Mutating a nanobody against a Nocardia DUF397 protein

The target is a DUF397 domain-containing protein from Nocardia.

Target sequence: MRSKWFKSSFSGSEHTCVEVRFAGDLVLVRDSKYLRDASNDPAAQPVIEVAAELWQVFLDLATGVEQGVFDGVPSVEVKGDGRVVLRAEDGTVLAYTSGEWDAFIAGIRSAEFCLVA

Starting nanobody, numbered sequentially along the chain: QVQLVESGGGLVQAGDSLRLSCAASGRTLSFYASGWFRQAPGKERERVASIILPGGRTDYADSVKGRFTISRDNAKRTLYLQMNTLKPEDTAVYYCAARAGLKKEYWGQGTQVTVSS

A model of the two together, with the target as the first chain:
């Protein structure tokens, strides 16, 4: 059984955002902006997968609590202008504006993305 | 491909300190579980110290608590073992081991530590 896609409560309901879905042993991440371009194929929407066991390591990378490059964990690159790029091992890339990312970080700090047993 | 190489071993006198380093080469990966092990001649390999993410919790064999400190720098892909107040009983080949992914373990070739009385 799959959970629904959700976003930080700090994201506006009308704004583009980081979307997350808990899918058993995987956590899925996508960019809500992808489908705003009508030329994009919904069946090809990029999704980054993170093993549930590694999810907290990713959240720690996102907030700067942890540093480094970990096998099975997307890299987090903060650009000089505040944009953020996530890169998965398989080459999948997600890019976020500073506003989208700040809302995601606020959600992390409010424990909105913790895996609950 | 990742390779682990230990350094910092040698011959010292009882009471001395040594700092072992374990450097990763090959792909740029950080370790979310890593540790130091040792094996004296004729004995089974024993765990000396470990660090496990998330949180970086450390654990030590009783025989080294208070004398040895494990630390890591995941951005530099380096694991350290600070060994203080060395005893002849600490004489062994010291190995580092690490996991960079859920299924892959890496082991170094070992570095000799010899503590004379």
């Amino acid at each position: 059984m799959r959970s629904k896609w959700f976003k930080s409560s700090f994201s506006g309901s009308e704004h583009t955002c980081v979307e997350v879905r808990f899918a058993g042993d995987l956590v899925l991440v996508r960019d809500s902006k992808y489908l705003r371009d009508a030329s994009n194929d919904p069946a090809a929407q990029p999704v980054i997968e993170v093993a549930a066991e590694l999810w907290q390591v990713f959240l720690d990378l996102a907030t700067g609590v942890e540093q480094g490059v970990f096998d099975g964990v997307p890299s987090v690159e903060v650009k000089g202008d505040g944009r953020v790029v996530l890169r998965a091992e398989d080459g999948t890339v997600l890019a976020y504006t500073s506003g989208e990312w700040d809302a995601f970080i606020a959600g992390i700090r409010s424990a909105e993305f913790c895996l609950v047993a | 491909q990742v390779q682990l190489v230990e350094s910092g071993g040698g011959l010292v006198q009882a009471g001395d300190s040594l700092r072992l380093s374990c450097a990763a080469s090959g792909r740029t990966l950080s370790f979310y579980a890593s540790g130091w092990f040792r094996q004296a001649p004729g004995k089974e390999r024993e765990r000396v110290a470990s660090i496990i993410l998330p949180g970086g919790r450390t654990d030590y064999a009783d025989s080294v608590k208070g004398r040895f400190t494990i630390s890591r720098d995941n951005a530099k892909r380096t694991l350290y073992l600070q060994m203080n107040t060395l005893k002849p009983e600490d004489t062994a080949v010291y190995y580092c081991a690490a996991r960079a992914g859920l299924k892959k373990e890496y082991w170094g070739q070992g570095t000799q530590v010899t503590v004379s009385s």

All structures and the direction of every binding change were predicted by computation, with no measurement to confirm them.

The first mutant was L29→W, in the binder's CDR1, where leucine lay against target D71. Predicted binding was weaker, so the starting design remained the parent sequence. The mutant could not be placed reliably on the target, perhaps because the indole was too bulky for this spot.

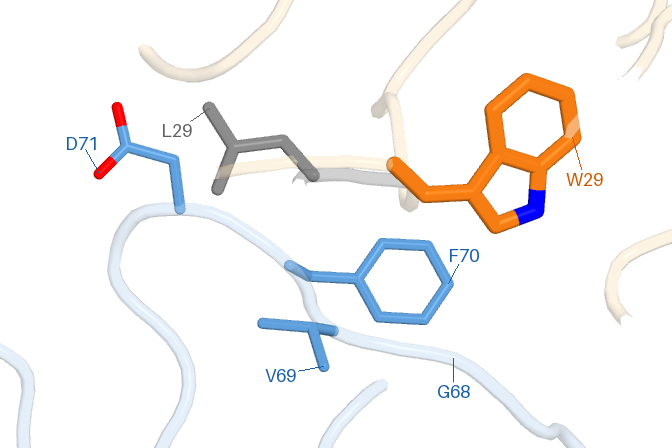
L29→W overlaid on the earlier pose near target G68, V69, F70 and D71, with the old side chain gray, the new one orange and target residues blue. These views use one predicted model apiece and draw its polar contacts as dashes; the text follows the consensus of the predictions, so the two can differ.

T28→K + L29→F changed that leucine and its CDR1 neighbor, a threonine that only grazed target V69. The pair came out behind in the prediction and was dropped. Again no dependable binding geometry emerged. Another aromatic ring at 29 may have been the problem, but the lysine could also have contributed.

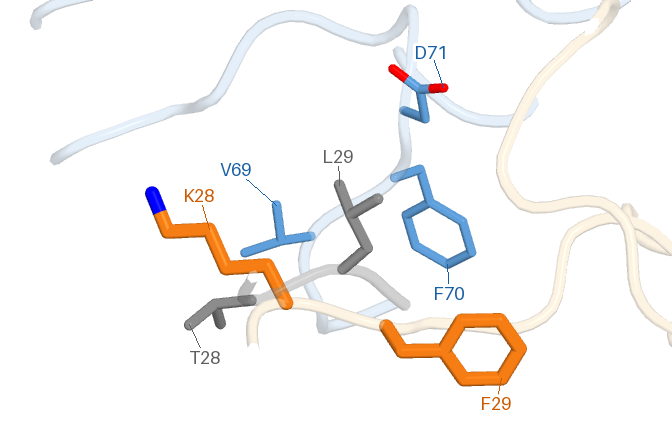
T28→K + L29→F near target V69, F70 and D71.

Y32→L replaced a CDR1 tyrosine that rested on target L54. It was predicted to stabilize the complex and became the parent sequence. Leucine kept the L54 contact and also reached target V57 and F70, while binder P54 picked up V57. A smaller, purely nonpolar side chain probably settled more easily into this hydrophobic patch.

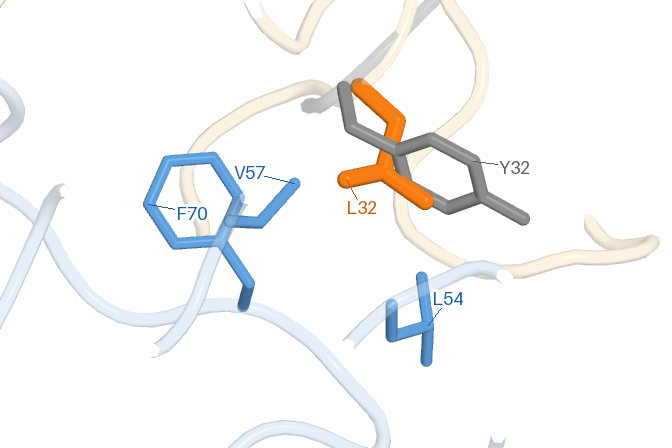
Y32→L beside target L54, V57 and F70.

G101→Y altered a CDR3 glycine that made only glancing contact with target D71. This mutant was expected to be a much weaker binder and was discarded. Its placement on the target was uncertain. There may have been no room for a ring, or the loop may have needed backbone angles that glycine adopts most easily.

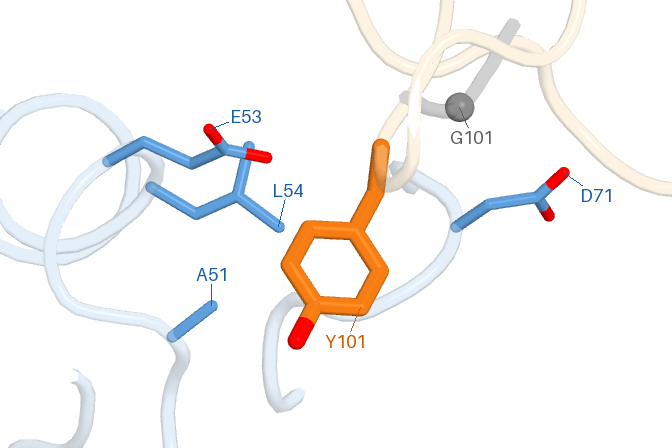
G101→Y with target A51, E53, L54 and D71.

L32→V shortened the binder leucine that touched target L54, V57 and F70. It came out ahead in the prediction, and valine was carried forward. Of those partners it retained only F70, so the contacts alone did not explain the gain. The order of tyrosine, leucine and valine suggested that a compact side chain let the surrounding loops fit better.

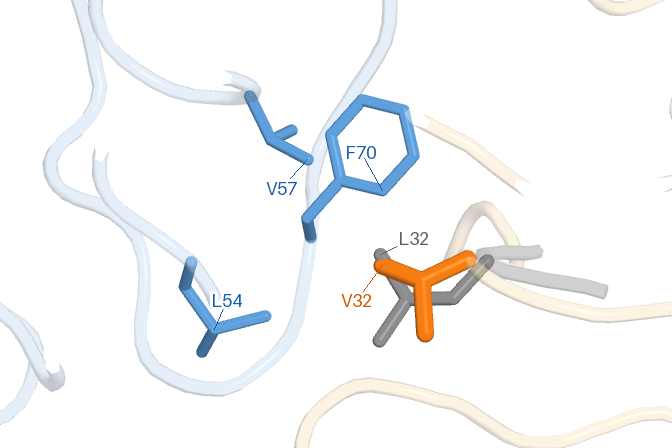
L32→V beside target L54, V57 and F70.

L53→F enlarged a CDR2 leucine nestled against target E66 and F70. It was predicted to destabilize the complex severely, and leucine stayed. No trustworthy bound arrangement was found. Although phenylalanine is also hydrophobic, its rigid, flat ring probably could not occupy the same space.

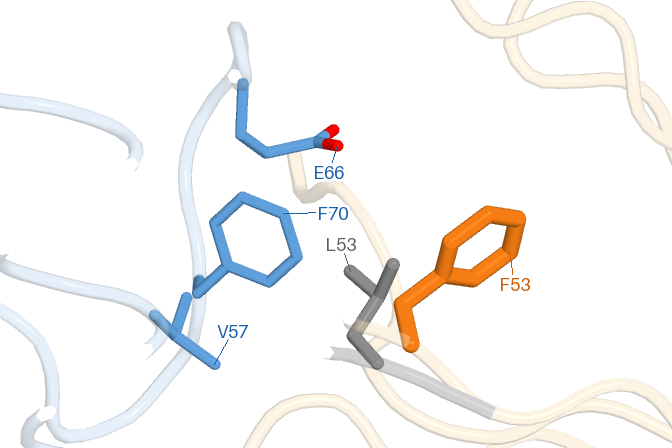
L53→F near target V57, E66 and F70.

V32→L + G101→S changed the binder valine on target F70 and the glycine at the edge of target D71. Predicted binding was weaker, and neither mutation was kept. L32 touched target L54 as well as F70, and S101 leaned on D71, so added contact again did not mean a better prediction. Leucine had already trailed valine at 32, which left the serine's share unclear.

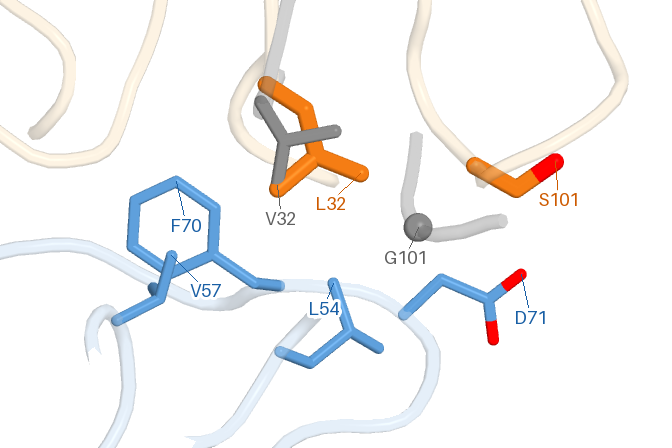
V32→L + G101→S with target L54, V57, F70 and D71.

L53→V trimmed the CDR2 leucine lying on target E66 and F70. The mutant was expected to be a weaker binder, leaving the parent sequence unchanged. Valine still touched both residues, but binder S30 lost contact with target G68. The shorter side chain may have shifted how the nanobody sat. With phenylalanine also disfavored, this site seemed to need a close match in shape.

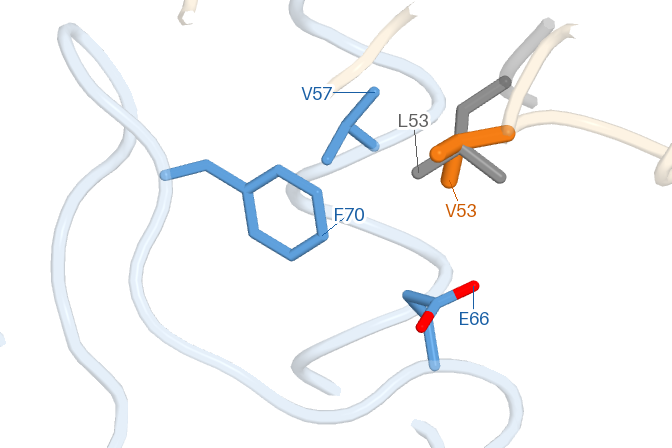
L53→V near target V57, E66 and F70.

F31→V replaced a CDR1 phenylalanine that merely brushed target F70. It came out far behind in the prediction and was set aside, with no well-defined complex to inspect. So slight a contact could hardly account for the loss. The ring may instead have supported the loop from within the nanobody, holding its neighbors in position.

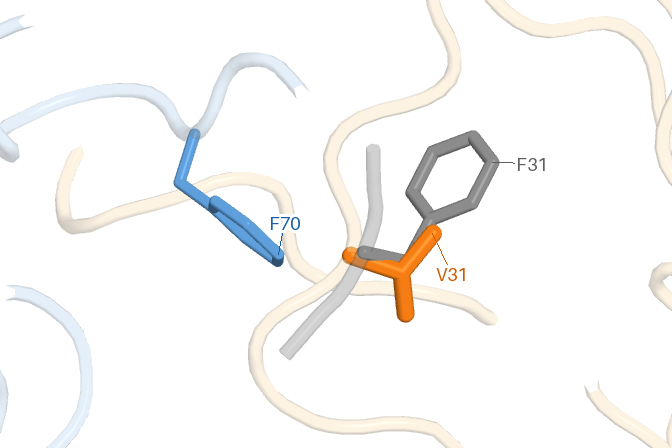
F31→V beside target F70.

S30→F changed a well-connected CDR1 residue. The serine lay against target G68 and F70 and hydrogen-bonded to the backbone of target V69, including through its own backbone. Predicted binding was much weaker, so serine remained. The mutant had no convincing docked position. Where main chains approach this closely, a large ring would probably force them apart.

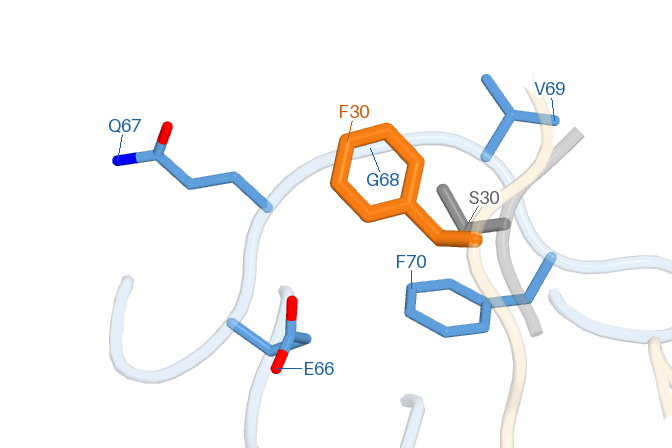
S30→F along target E66, Q67, G68, V69 and F70.

G101→P returned to the CDR3 glycine bordering target D71. The mutation was predicted to destabilize the complex greatly and was not kept. How it would sit on the target was unresolved. Proline restricts the backbone and removes its amide hydrogen, so this result, like the tyrosine one, fitted a loop that relied on glycine's flexibility or small size.

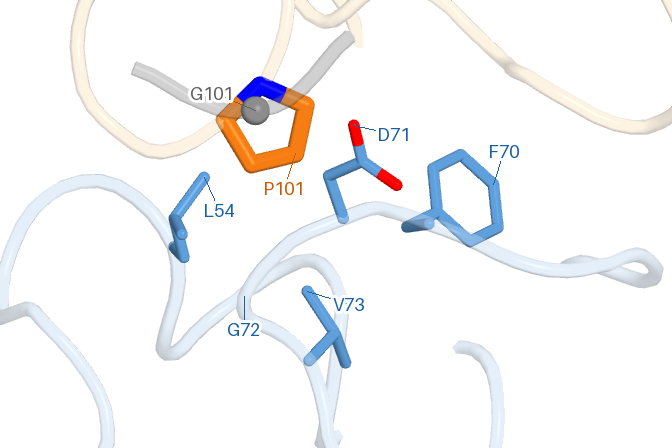
G101→P with target L54, F70, D71, G72 and V73.

T28→I + L53→K replaced the binder threonine skimming target V69 and the leucine on target E66 and F70. The pair came out behind in the prediction and was dropped. I28 remained peripheral, while K53 kept leucine's partners and formed a salt bridge with E66. However, binder R72 lost its salt bridge to E66, binder N74 lost its hydrogen bond to it, and binder S30 left target G68. Lysine may simply have displaced existing partners of the glutamate, though its effect was not isolated.

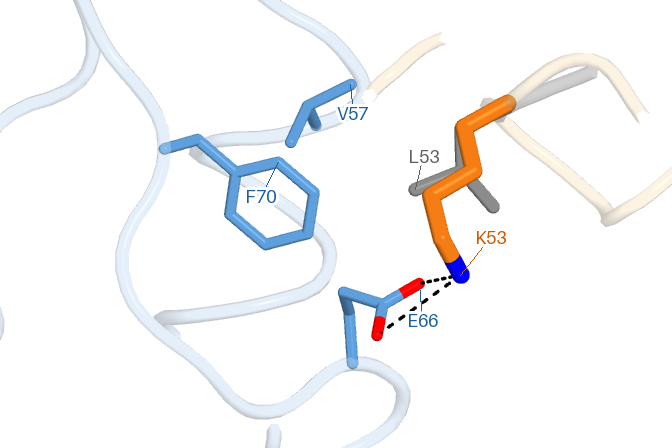
L53→K near target V57, E66 and F70.

L29→A + L53→H removed the binder leucine that by now lay on target V69 and D71, along with the one on target E66 and F70. This mutant was expected to be a far weaker binder, and both leucines stayed. It gave no reliable bound structure. Lost packing at 29, a polar ring at 53, or both could have been responsible.

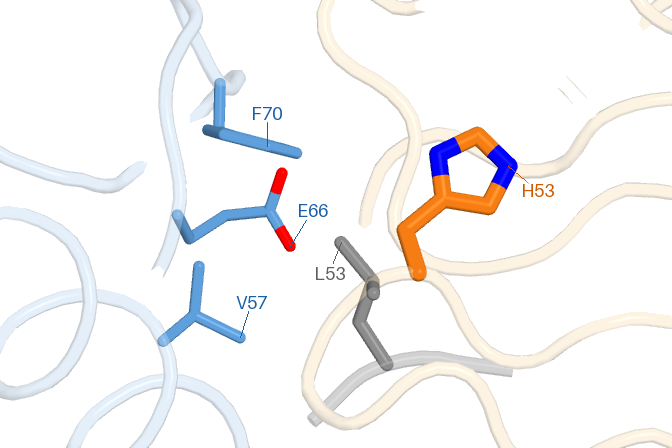
L53→H overlaid on the earlier pose near target V57, E66 and F70.

L29→T put a small hydroxyl-bearing residue in place of the CDR1 leucine on target V69 and D71. Predicted binding was stronger, making this the new parent sequence. Threonine hydrogen-bonded to D71 and to the V69 backbone, although binder S30 lost its contact with target G68. These polar groups probably suited a compact hydrogen-bonding partner, something leucine, alanine and the large aromatics could not offer in the same way.

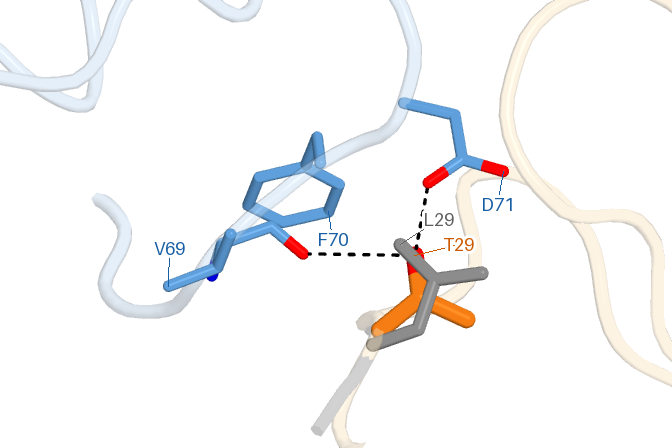
L29→T beside target V69, F70 and D71.

S30→D + G56→R changed the CDR1 serine that held the target's V69 backbone and touched F70, plus a CDR2 glycine with no consistent target contact. Together they were predicted to stabilize the complex, and both were carried forward. D30 preserved serine's interactions, and R56 formed a salt bridge with target E66. Binder T29 now packed along target V69, F70 and D71 but gave up its hydrogen bond to V69. The salt bridge from binder R27 to D71 and the hydrogen bond from binder N74 to E66 also disappeared. The new charge pair was a plausible source of the gain, but neither mutation was tried alone.

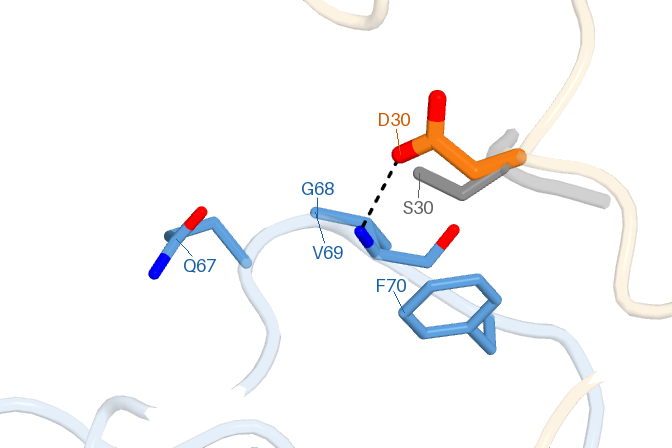
S30→D along target Q67, G68, V69 and F70.

G101→S, this time by itself, added a small side chain to the CDR3 glycine next to target D71. It came out far behind in the prediction, so glycine stayed. Serine hardly touched D71, and neighboring binder L102 lost its packing against target A51 and L54. Even a modest side chain apparently disturbed the loop and pulled that leucine away.

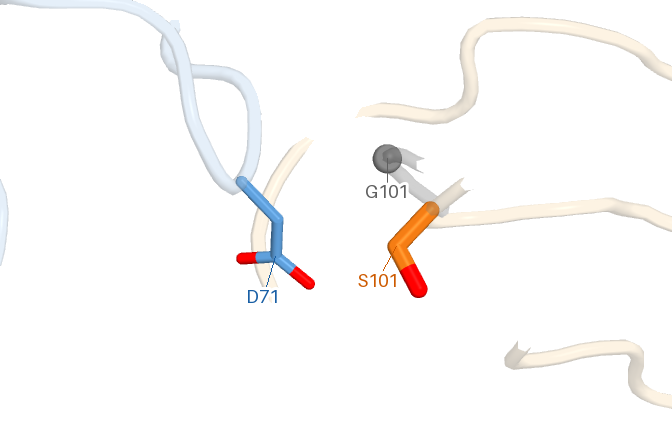
G101→S beside target D71.

The best design overall carried L29→T + S30→D + Y32→V + G56→R. It was expected to be a much stronger binder than the starting nanobody, although its modelled interface was only moderately certain.

Final sequence: QVQLVESGGGLVQAGDSLRLSCAASGRTTDFVASGWFRQAPGKERERVASIILPGRRTDYADSVKGRFTISRDNAKRTLYLQMNTLKPEDTAVYYCAARAGLKKEYWGQGTQVTVSS

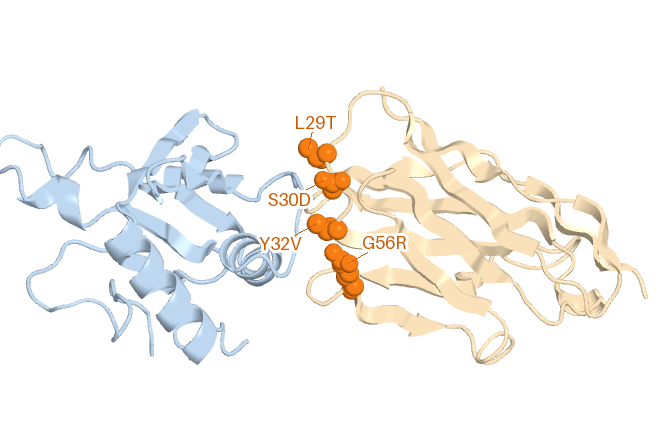
The final complex, with the target pale blue, the binder pale orange and the mutated side chains as orange spheres.

The predictions favored a binder that lay closely along the target's loop from E66 to D71. At binder position 29 they preferred threonine, which hydrogen-bonded to target D71. Position 30 accepted serine or aspartate, both small and polar, with hydrogen bonds to the target's V69 backbone. Target F70 was best met by a compact valine at 32 and a leucine at 53. Binder P54 covered target Q56 and V57, and binder L102 covered target A51, E53 and L54. Positive charges complemented the acidic residues, with binder R56 on target E66 and binder K104 on target D71, though neither was tested separately.

The predictions argued against large aromatic rings at binder positions 29, 30 and 53, and against shortening L53. They also favored keeping F31 and G101, which hardly touched the target but probably shaped their loops. An extra contact or salt bridge was no guarantee of better predicted binding, particularly when existing interactions were lost in exchange.